Biochemist: The target is urease accessory protein UreE from Klebsiella aerogenes.

Target sequence: MLYLTQRLEIPAAATASVTLPIDVRVKSRVKVTLNDGRDAGLLLPRGLLLRGGDVLSNEEGTEFVQVIAADEEVSVVRCDDPFMLAKACYHLGNRHVPLQIMPGELRYHHDHVLDDMLRQFGLTVTFGQLPFEPEAGAYASESHGHHHAHHDHHAHSH

Starting minibinder: SIDVLVEFDGKTYLARIYENGDFDAFDSDGNHLFSYEAEEPASSLLEFLIQVFRQDLREYLEANQ

Folding the sequences together gives this model.
């Protein structure tokens, strides 16, 4: 199994790639399948959020794997009025919805209840299969705990 | 749970691995060093978990150098 242990600060030419959704790109210890069919393990520093275009390498620096953000089912809000987008961000953020925020556009995982709420505000909501690169702050759970607290899971094992 | 002995930098450590893929790490004297919570809820191969242990142990030892 290929083990990828670091993200390059300066991207190098990659000879392989891996396509990952956001819920995998936030993990530091995960098994993945490369686009060429090889199994690989991520053993990355804690707190990294992988973005499309990032390049990972093994410890020896002999293999280079580019991360591709997978297409995911997302709702898309496009609006010229930044005030309306700010309101949308507030209401979605209040519901703890991970958001991709770009000038004139928001993305979030498709949810018809959230879509209808935003349509009631007068926003146009569509959806599609698109890369999803939400704001990093939604994934700061590791900054909560210093080391992983394990004992509770262990005490409840039967 | 299963206990796995892991040699690292000429010393022996114990990984106590639970069914959910979590583990506890101990030194050769039985002192607890750190814990790991599995990031994947499903099927973790023992081979992979041993590599996670080796990587987390390296990071622990470097931070406590």
């Amino acid at each position: 199994m290929l083990y990828l242990t670091q993200r390059l600060e300066i991207p190098a030419a990659a000879t392989a790639s891996v396509t990952l959704p956001i819920d995998v790109r936030v993990k530091s210890r995960v098994k993945v399948t490369l686009n060429d069919g090889r199994d690989a393990g991520l053993l990355l520093p804690r707190g990294l959020l992988l973005r499309g275009g990032d390049v990972l390498s093994n410890e020896e620096g002999t293999e280079f794997v580019q991360v591709i953000a997978a297409d995911e089912e997302v709702s898309v809000v496009r609006c010229d009025d930044p005030f309306m987008l700010a309101k949308a961000c507030y209401h979605l953020g209040n519901r703890h919805v991970p958001l991709q925020i770009m000038p004139g556009e928001l993305r979030y995982h498709h949810d018809h209840v959230l879509d209808d709420m935003l349509r009631q505000f007068g926003l146009t909501v569509t959806f599609g299969q698109l890369p999803f690169e939400p704001e990093a702050g939604a994934y700061a759970s590791e900054s909560h705990g210093h080391h992983h607290a394990h004992h509770d899971h262990h005490a409840h094992s039967h | 749970s299963i206990d796995v002995l892991v040699e690292f930098d000429g010393k022996t450590y114990l990984a106590r691995i639970y069914e959910n893929g979590d583990f506890d790490a101990f030194d050769s004297d039985g002192n607890h060093l750190f814990s790991y919570e599995a990031e994947e809820p499903a099927s973790s191969l023992l081979e992979f978990l041993i590599q996670v242990f080796r990587q987390d142990l390296r990071e622990y030892l470097e931070a406590n150098q």

Structural biologist: Every structure and outcome here is computed, not measured.

Biochemist: In the binder, Phe23 has no steady target contact, while loop residue Glu39 hydrogen-bonds to the target's Lys27, Ser28 and Arg29 and pairs with its Arg46. Would Phe23 to Tyr plus Glu39 to Trp strengthen the grip?

Structural biologist: No, the predicted grip weakens. The binder shifts, setting Trp39 against the target's Val26, Lys27, Ser143 and His148, while Tyr23 stays uninvolved. Trading an acid for a bulky ring may suit this basic patch poorly, though the replacements aren't separated.

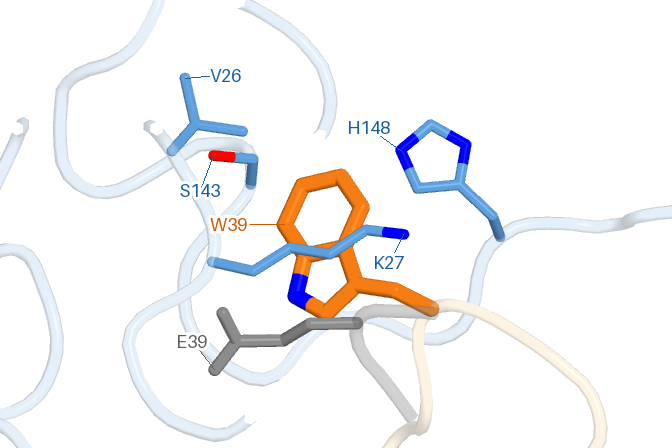
Glu39 to Trp, old binder overlaid on the new pose, with the old side chain gray, the new orange, and target Val26, Lys27, Ser143 and His148 blue. Only one of the repeated predictions is pictured each time, with dashes for its possible hydrogen bonds; the discussion ignores those that don't recur across predictions.

Biochemist: Phe48, on the binder's helix, rests against the target's Tyr3, Arg29, Val30, Lys31 and Gly41. Say whether Phe48 to Gln raises binding.

Structural biologist: It doesn't; predicted binding falls sharply, and the binder can't be placed reliably. The ring probably provides a nonpolar anchor that glutamine cannot.

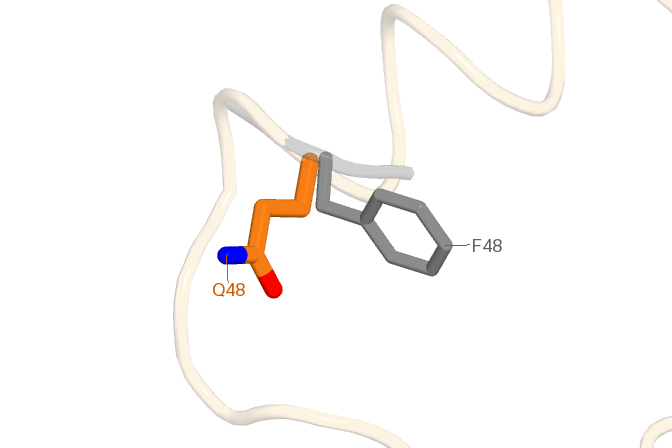
Phe48 to Gln, with the old binder overlaid on the new pose.

Biochemist: Along that helix, Gln51 touches target Tyr3, Gln55 touches target Arg29, Asp56 pairs with target Arg29 and Arg46, and Arg58 grazes target Glu59. Quick check on Gln51 to Glu, Gln55 to Tyr, Asp56 to Glu and Arg58 to Lys: gain, loss, or wash?

Structural biologist: A predicted wash, so the start remains the working design. Despite a shifted pose, Glu51 and Glu56 keep the same partners, which may explain it. Tyr55 adds target Leu43, and Lys58 has no lasting contact.

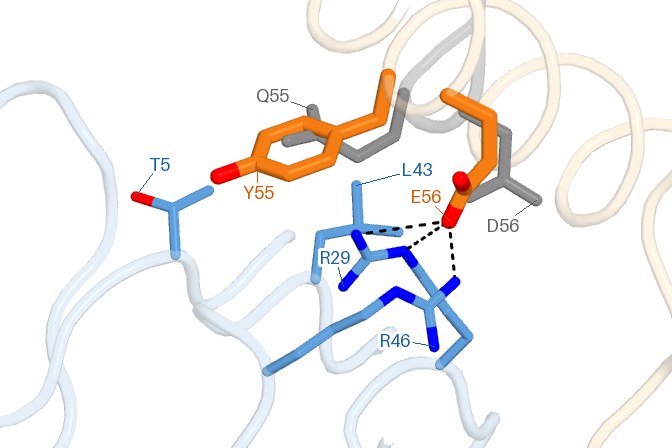
Asp56 to Glu and Gln55 to Tyr, with target Thr5, Arg29, Leu43 and Arg46.

Biochemist: The binder's loop residue Leu45 leans on target Lys31. After Leu45 to Ala, with Asp56 to Glu at the arginine pair, does it bind more or less avidly?

Structural biologist: Apparently neither; modelled binding looks unchanged. Ala45 only brushes target Met1 and Lys31, while Glu56 keeps both salt bridges and hydrogen-bonds to target His147. Leucine's bulk seems to contribute little.

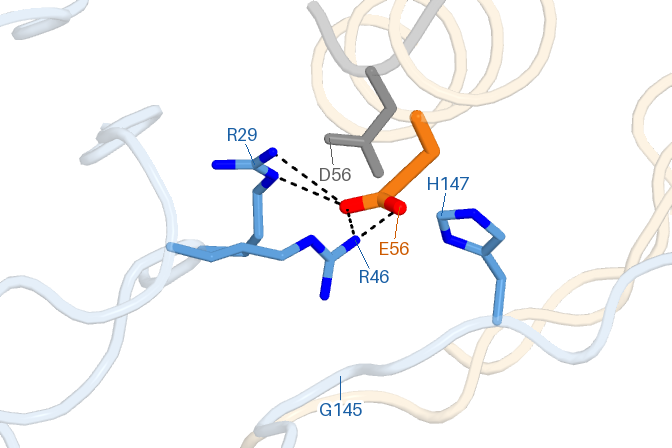
Asp56 to Glu, with target Arg29, Arg46, Gly145 and His147.

Biochemist: Tyr36, on the binder's fourth strand, lies against target Arg29. Would Tyr36 to Met strengthen the grip?

Structural biologist: No, predicted binding stays roughly where it was. The binder moves and Met36 meets target Arg46 and Gly145, perhaps exchanging one modest contact for another.

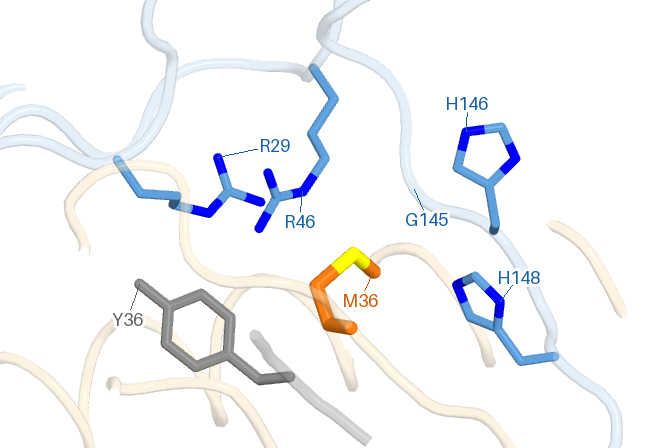
Tyr36 to Met, with target Arg29, Arg46, Gly145, His146 and His148.

Biochemist: Its neighbour Ser35 skims the target's His148 and His150. Say whether Ser35 to Tyr raises binding.

Structural biologist: It doesn't; computed binding is flat. In a shifted pose, Tyr35 bonds backbone to backbone with target His147 and touches target His154. That histidine-rich tail may simply adapt to different partners.

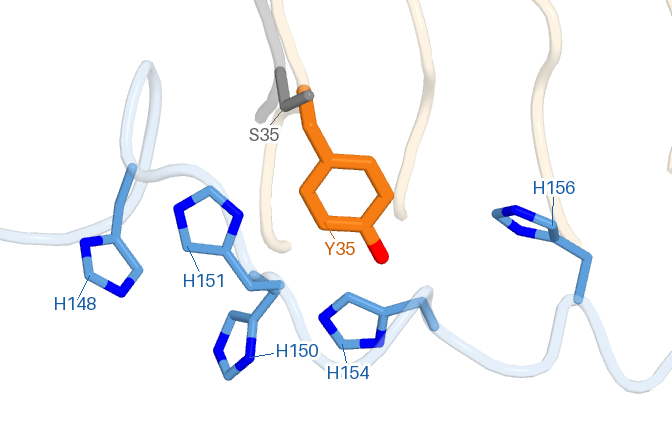
Ser35 to Tyr, with target His148, His150, His151, His154 and His156.

Biochemist: Back to the binder's Leu45, resting on target Lys31. Leu45 to Asp: gain, loss, or wash?

Structural biologist: A predicted gain, and it becomes the working design. Asp45 still lies against Lys31 and now forms a salt bridge with it. Since alanine brought no benefit in its round, the complementary charge is the likely reason.

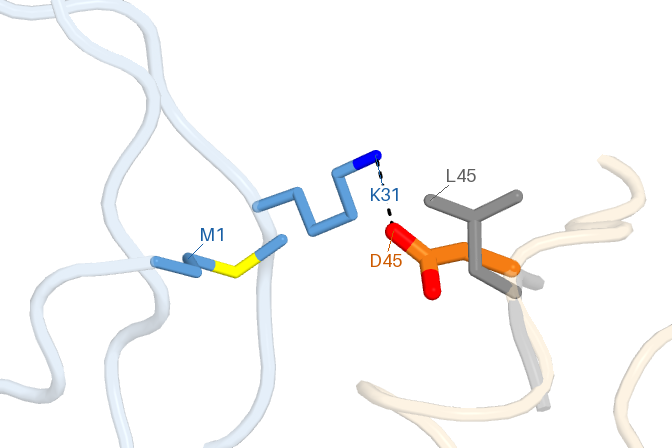
Leu45 to Asp, with target Met1 and Lys31.

Biochemist: Here the binder's Gln55 touches target Arg29, and its Asp56 meets target Arg29, Arg46 and His147. After Gln55 to Arg and Asp56 to Glu, is binding more or less avid?

Structural biologist: Neither, by prediction, so the working design stands. Arg55 hydrogen-bonds to the backbone of target Thr5 and Leu43 and pairs with target Glu59. Glu56 keeps both bridges and reaches target His146. Placing Arg55 beside the target's positive Arg29 may offset those additions.

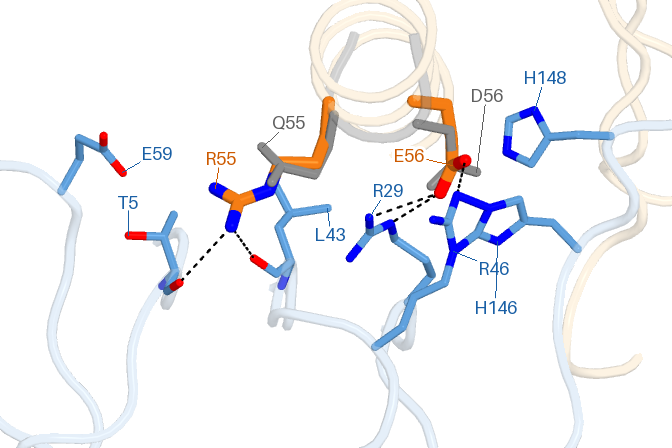
Gln55 to Arg and Asp56 to Glu, with target Thr5, Arg29, Leu43, Arg46, Glu59 and His146.

Biochemist: The binder's Ser1 has no stable partner, and its helical Val52 sits on target Arg29. Would Ser1 to Gln plus Val52 to Ala strengthen the grip?

Structural biologist: No, the modelled grip weakens. Gln1 stays free and Ala52 still reaches Arg29, but the binder shifts and its Glu39 leaves target Lys27. Valine may fill that space better, though its effect isn't isolated.

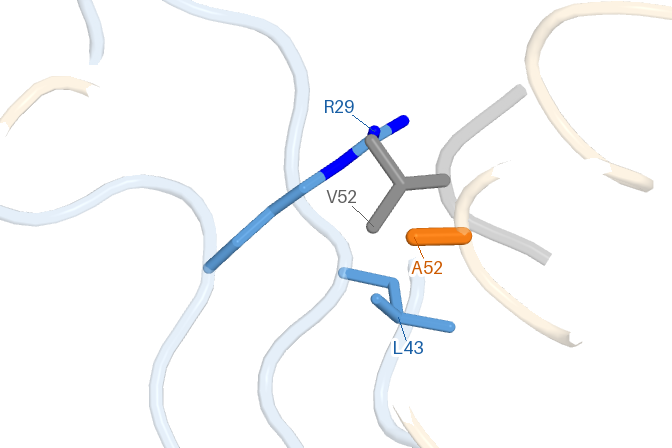
Val52 to Ala, with target Arg29 and Leu43.

Biochemist: The binder's Gly21, on the third strand, and Leu61, on the helix, lack steady target contacts. Say whether Gly21 to Ala and Leu61 to Lys raise binding when combined with Gln55 to Arg and Asp56 to Glu beside target Arg29.

Structural biologist: They do, slightly, in the prediction, and all four enter the working design. Arg55 bonds to target Leu43's backbone; Glu56 holds both arginines and hydrogen-bonds to target His147. Ala21 and Lys61 find no partner. The other two were neutral as a pair, so the contacts don't readily explain the gain.

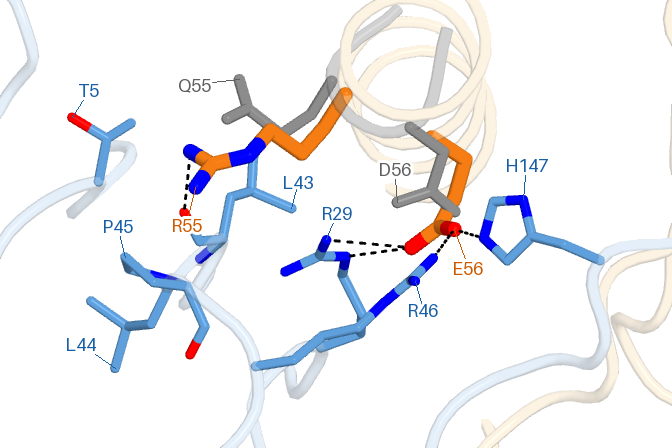
Asp56 to Glu and Gln55 to Arg, with target Arg29, Leu43, Arg46 and His147.

Biochemist: With those contacts in place, and the binder's Asp45 paired with target Lys31, take Asp45 to Leu, Arg55 to Gln, Glu56 to Asp and Lys61 to Leu. Gain, loss, or wash?

Structural biologist: A predicted loss. Leu45 merely grazes target Met1 and Lys31, Gln55 touches target Arg29 and Leu43, Asp56 keeps both bridges, and Leu61 remains uninvolved. Losing the Lys31 salt bridge probably matters, given the round that tested Asp45 alone.

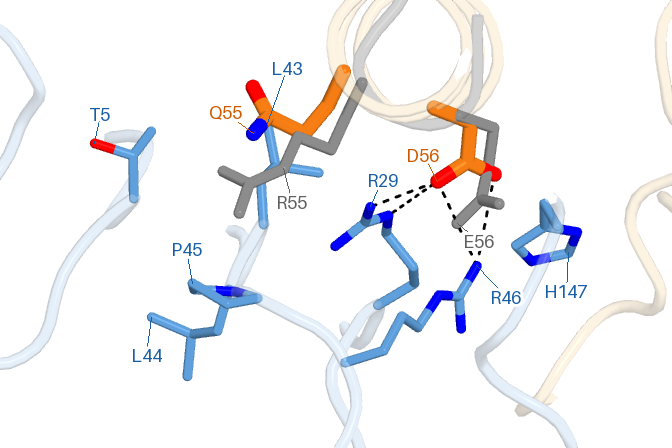
Arg55 to Gln and Glu56 to Asp, with target Arg29, Leu43, Arg46 and His147.

Biochemist: The binder's loop residue Glu40 bonds through its backbone to target Lys27, and its Gln51 touches target Tyr3. After Glu40 to Pro and Gln51 to Glu, is binding more or less avid?

Structural biologist: Apparently neither in the model, so they aren't kept. The pose moves, but both contacts survive, suggesting that neither needs the original side chain.

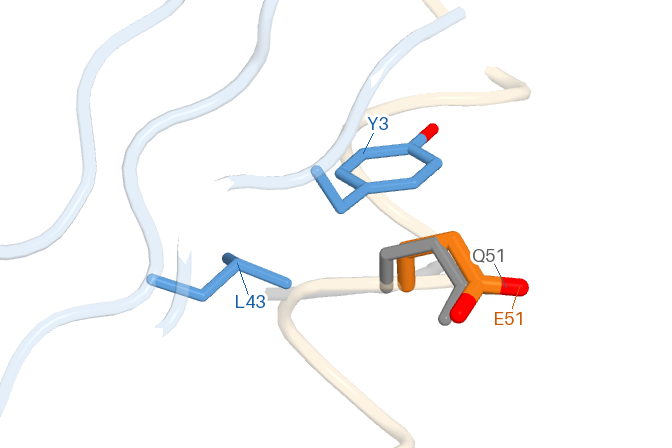
Gln51 to Glu, with target Tyr3 and Leu43.

Biochemist: Would Gln51 to Glu alone, against that same target Tyr3, strengthen the grip?

Structural biologist: No, expected binding stays about level. Glu51 still rests on the tyrosine as the binder shifts, so amide and acid seem to serve equally.

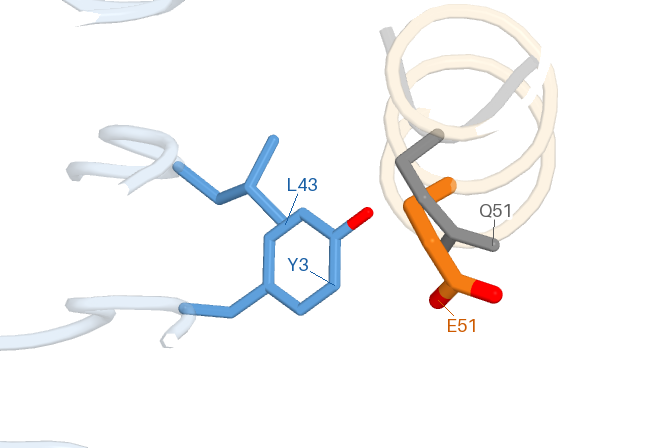
Gln51 to Glu, with target Tyr3 and Leu43.

Biochemist: Ile2, on the binder's first strand, has no regular target contact. Say whether Ile2 to Lys raises binding together with Glu40 to Pro, at the backbone link to target Lys27.

Structural biologist: It does, slightly, as predicted binding goes, and both join the working design. Lys2 has no partner and Pro40 keeps the link. The binder's Glu37 gains hydrogen bonds to target His146 and His148, while its Glu39 loses those to target Ser28 and Arg29. Proline may reshape the loop, but its earlier round was neutral, so neither replacement earns sole credit.

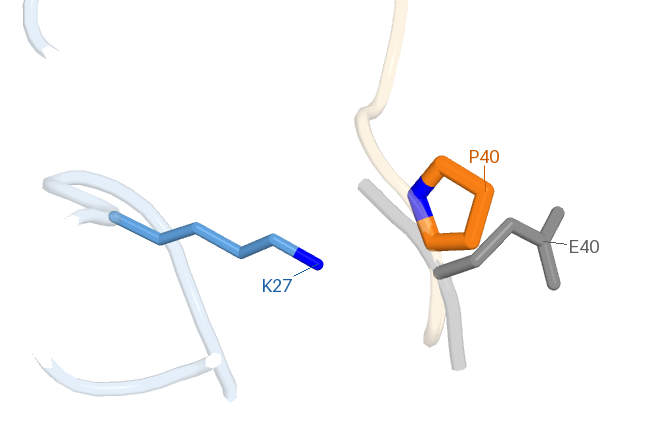
Glu40 to Pro, with target Lys27.

Biochemist: The binder's Ser1 is free, Gln51 touches target Tyr3, Arg55 bonds to target Leu43, and Glu56 holds the target's arginine pair and His147. Ser1 to Met, Gln51 to Met, Arg55 to Tyr and Glu56 to Asp: gain, loss, or wash?

Structural biologist: A computed loss. The binder's Met1 stays free, Met51 covers target Tyr3 and Leu43, Tyr55 meets target Thr5, Arg29 and Leu43, and Asp56 keeps the same partners. However, backbone bonds from the binder's Ser35 and Glu37 to the tail disappear. The added packing may not repay the lost hydrogen bonds.

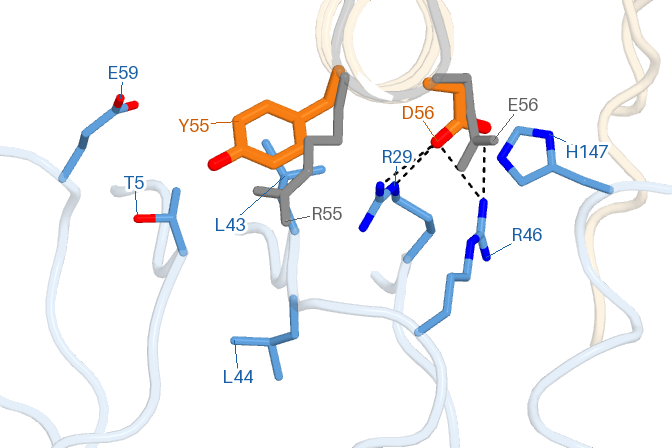
Arg55 to Tyr and Glu56 to Asp, with target Thr5, Arg29, Leu43, Arg46 and His147.

Biochemist: The binder's Ser1 and third-strand Asp22 lack steady partners, Tyr36 touches target Arg29, and Glu56 bridges both arginines. After Ser1 to Asn, Asp22 to Trp, Tyr36 to Glu and Glu56 to His, is binding more or less avid?

Structural biologist: Far less avid, the prediction suggests, with no dependable pose from which to read contacts. Removing the acid facing the arginines is a plausible cause, but the other replacements could contribute.

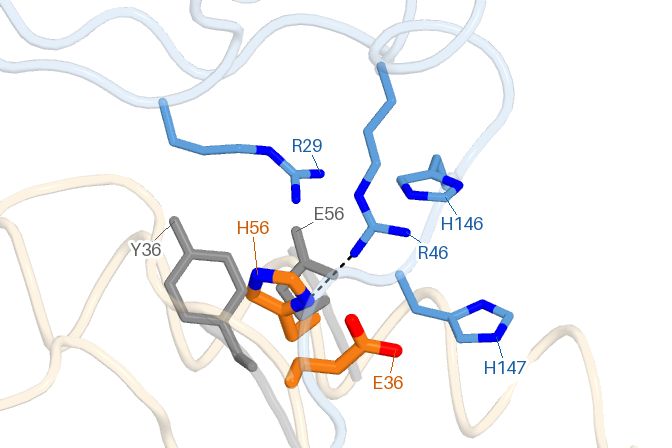
Glu56 to His and Tyr36 to Glu, with target Arg29, Arg46, His146 and His147.

Biochemist: The working design's Ser35 pairs backbones with target His148 and hydrogen-bonds to target His153. Would Ser35 to Ala strengthen the grip?

Structural biologist: No, predicted binding hardly changes. The pose shifts and Ala35 settles against target His150 and His151. As with tyrosine, alternative tail contacts seem to compensate.

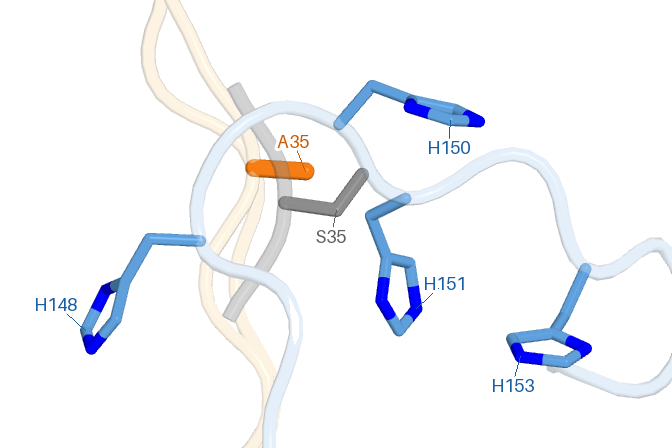
Ser35 to Ala, with target His148, His150, His151 and His153.

Biochemist: The binder's Ser1 still has no lasting target contact. Say whether Ser1 to Leu raises binding.

Structural biologist: It doesn't; modelled binding is flat. Leu1 finds no steady partner either, which probably explains it.

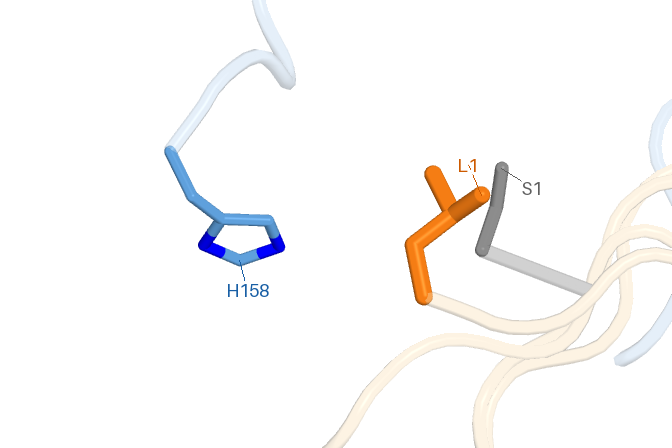
Ser1 to Leu, with target His158.

Biochemist: Which design comes out best overall?

Structural biologist: The working design carrying Ile2 to Lys, Gly21 to Ala, Glu40 to Pro, Leu45 to Asp, Gln55 to Arg, Asp56 to Glu and Leu61 to Lys. Its predicted binding is far better than the start's, with moderate confidence in the interface.

Its sequence: SKDVLVEFDGKTYLARIYENADFDAFDSDGNHLFSYEAEPPASSDLEFLIQVFRRELREYKEANQ

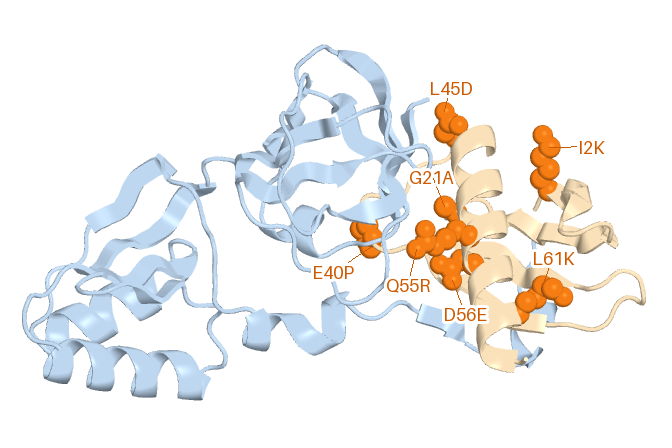
The whole final complex, target pale blue and binder pale orange, with side chains that differ from the start as orange spheres.

Biochemist: What does this target want from a binder?

Structural biologist: The predictions favor a nonpolar anchor flanked by acids. The binder's Phe48 lies over the target's Met1, Val30, Lys31 and Gly41, with its Val52 against target Arg29. Aspartate at binder position 45 pairs with target Lys31, the only gain traced to a single replacement. Either acid at binder position 56, alongside the binder's Glu59, meets target Arg29 and Arg46.

Binder positions 35, 36 and 51 tolerate some variety, and contacts with the histidine-rich tail change too readily to rely on. The predictions argue against replacing Phe48 with a polar residue like glutamine. Less certainly, since these changes came with others, they disfavor a bulky ring at binder position 39, shrinking Val52, and giving up the negative charge at 56.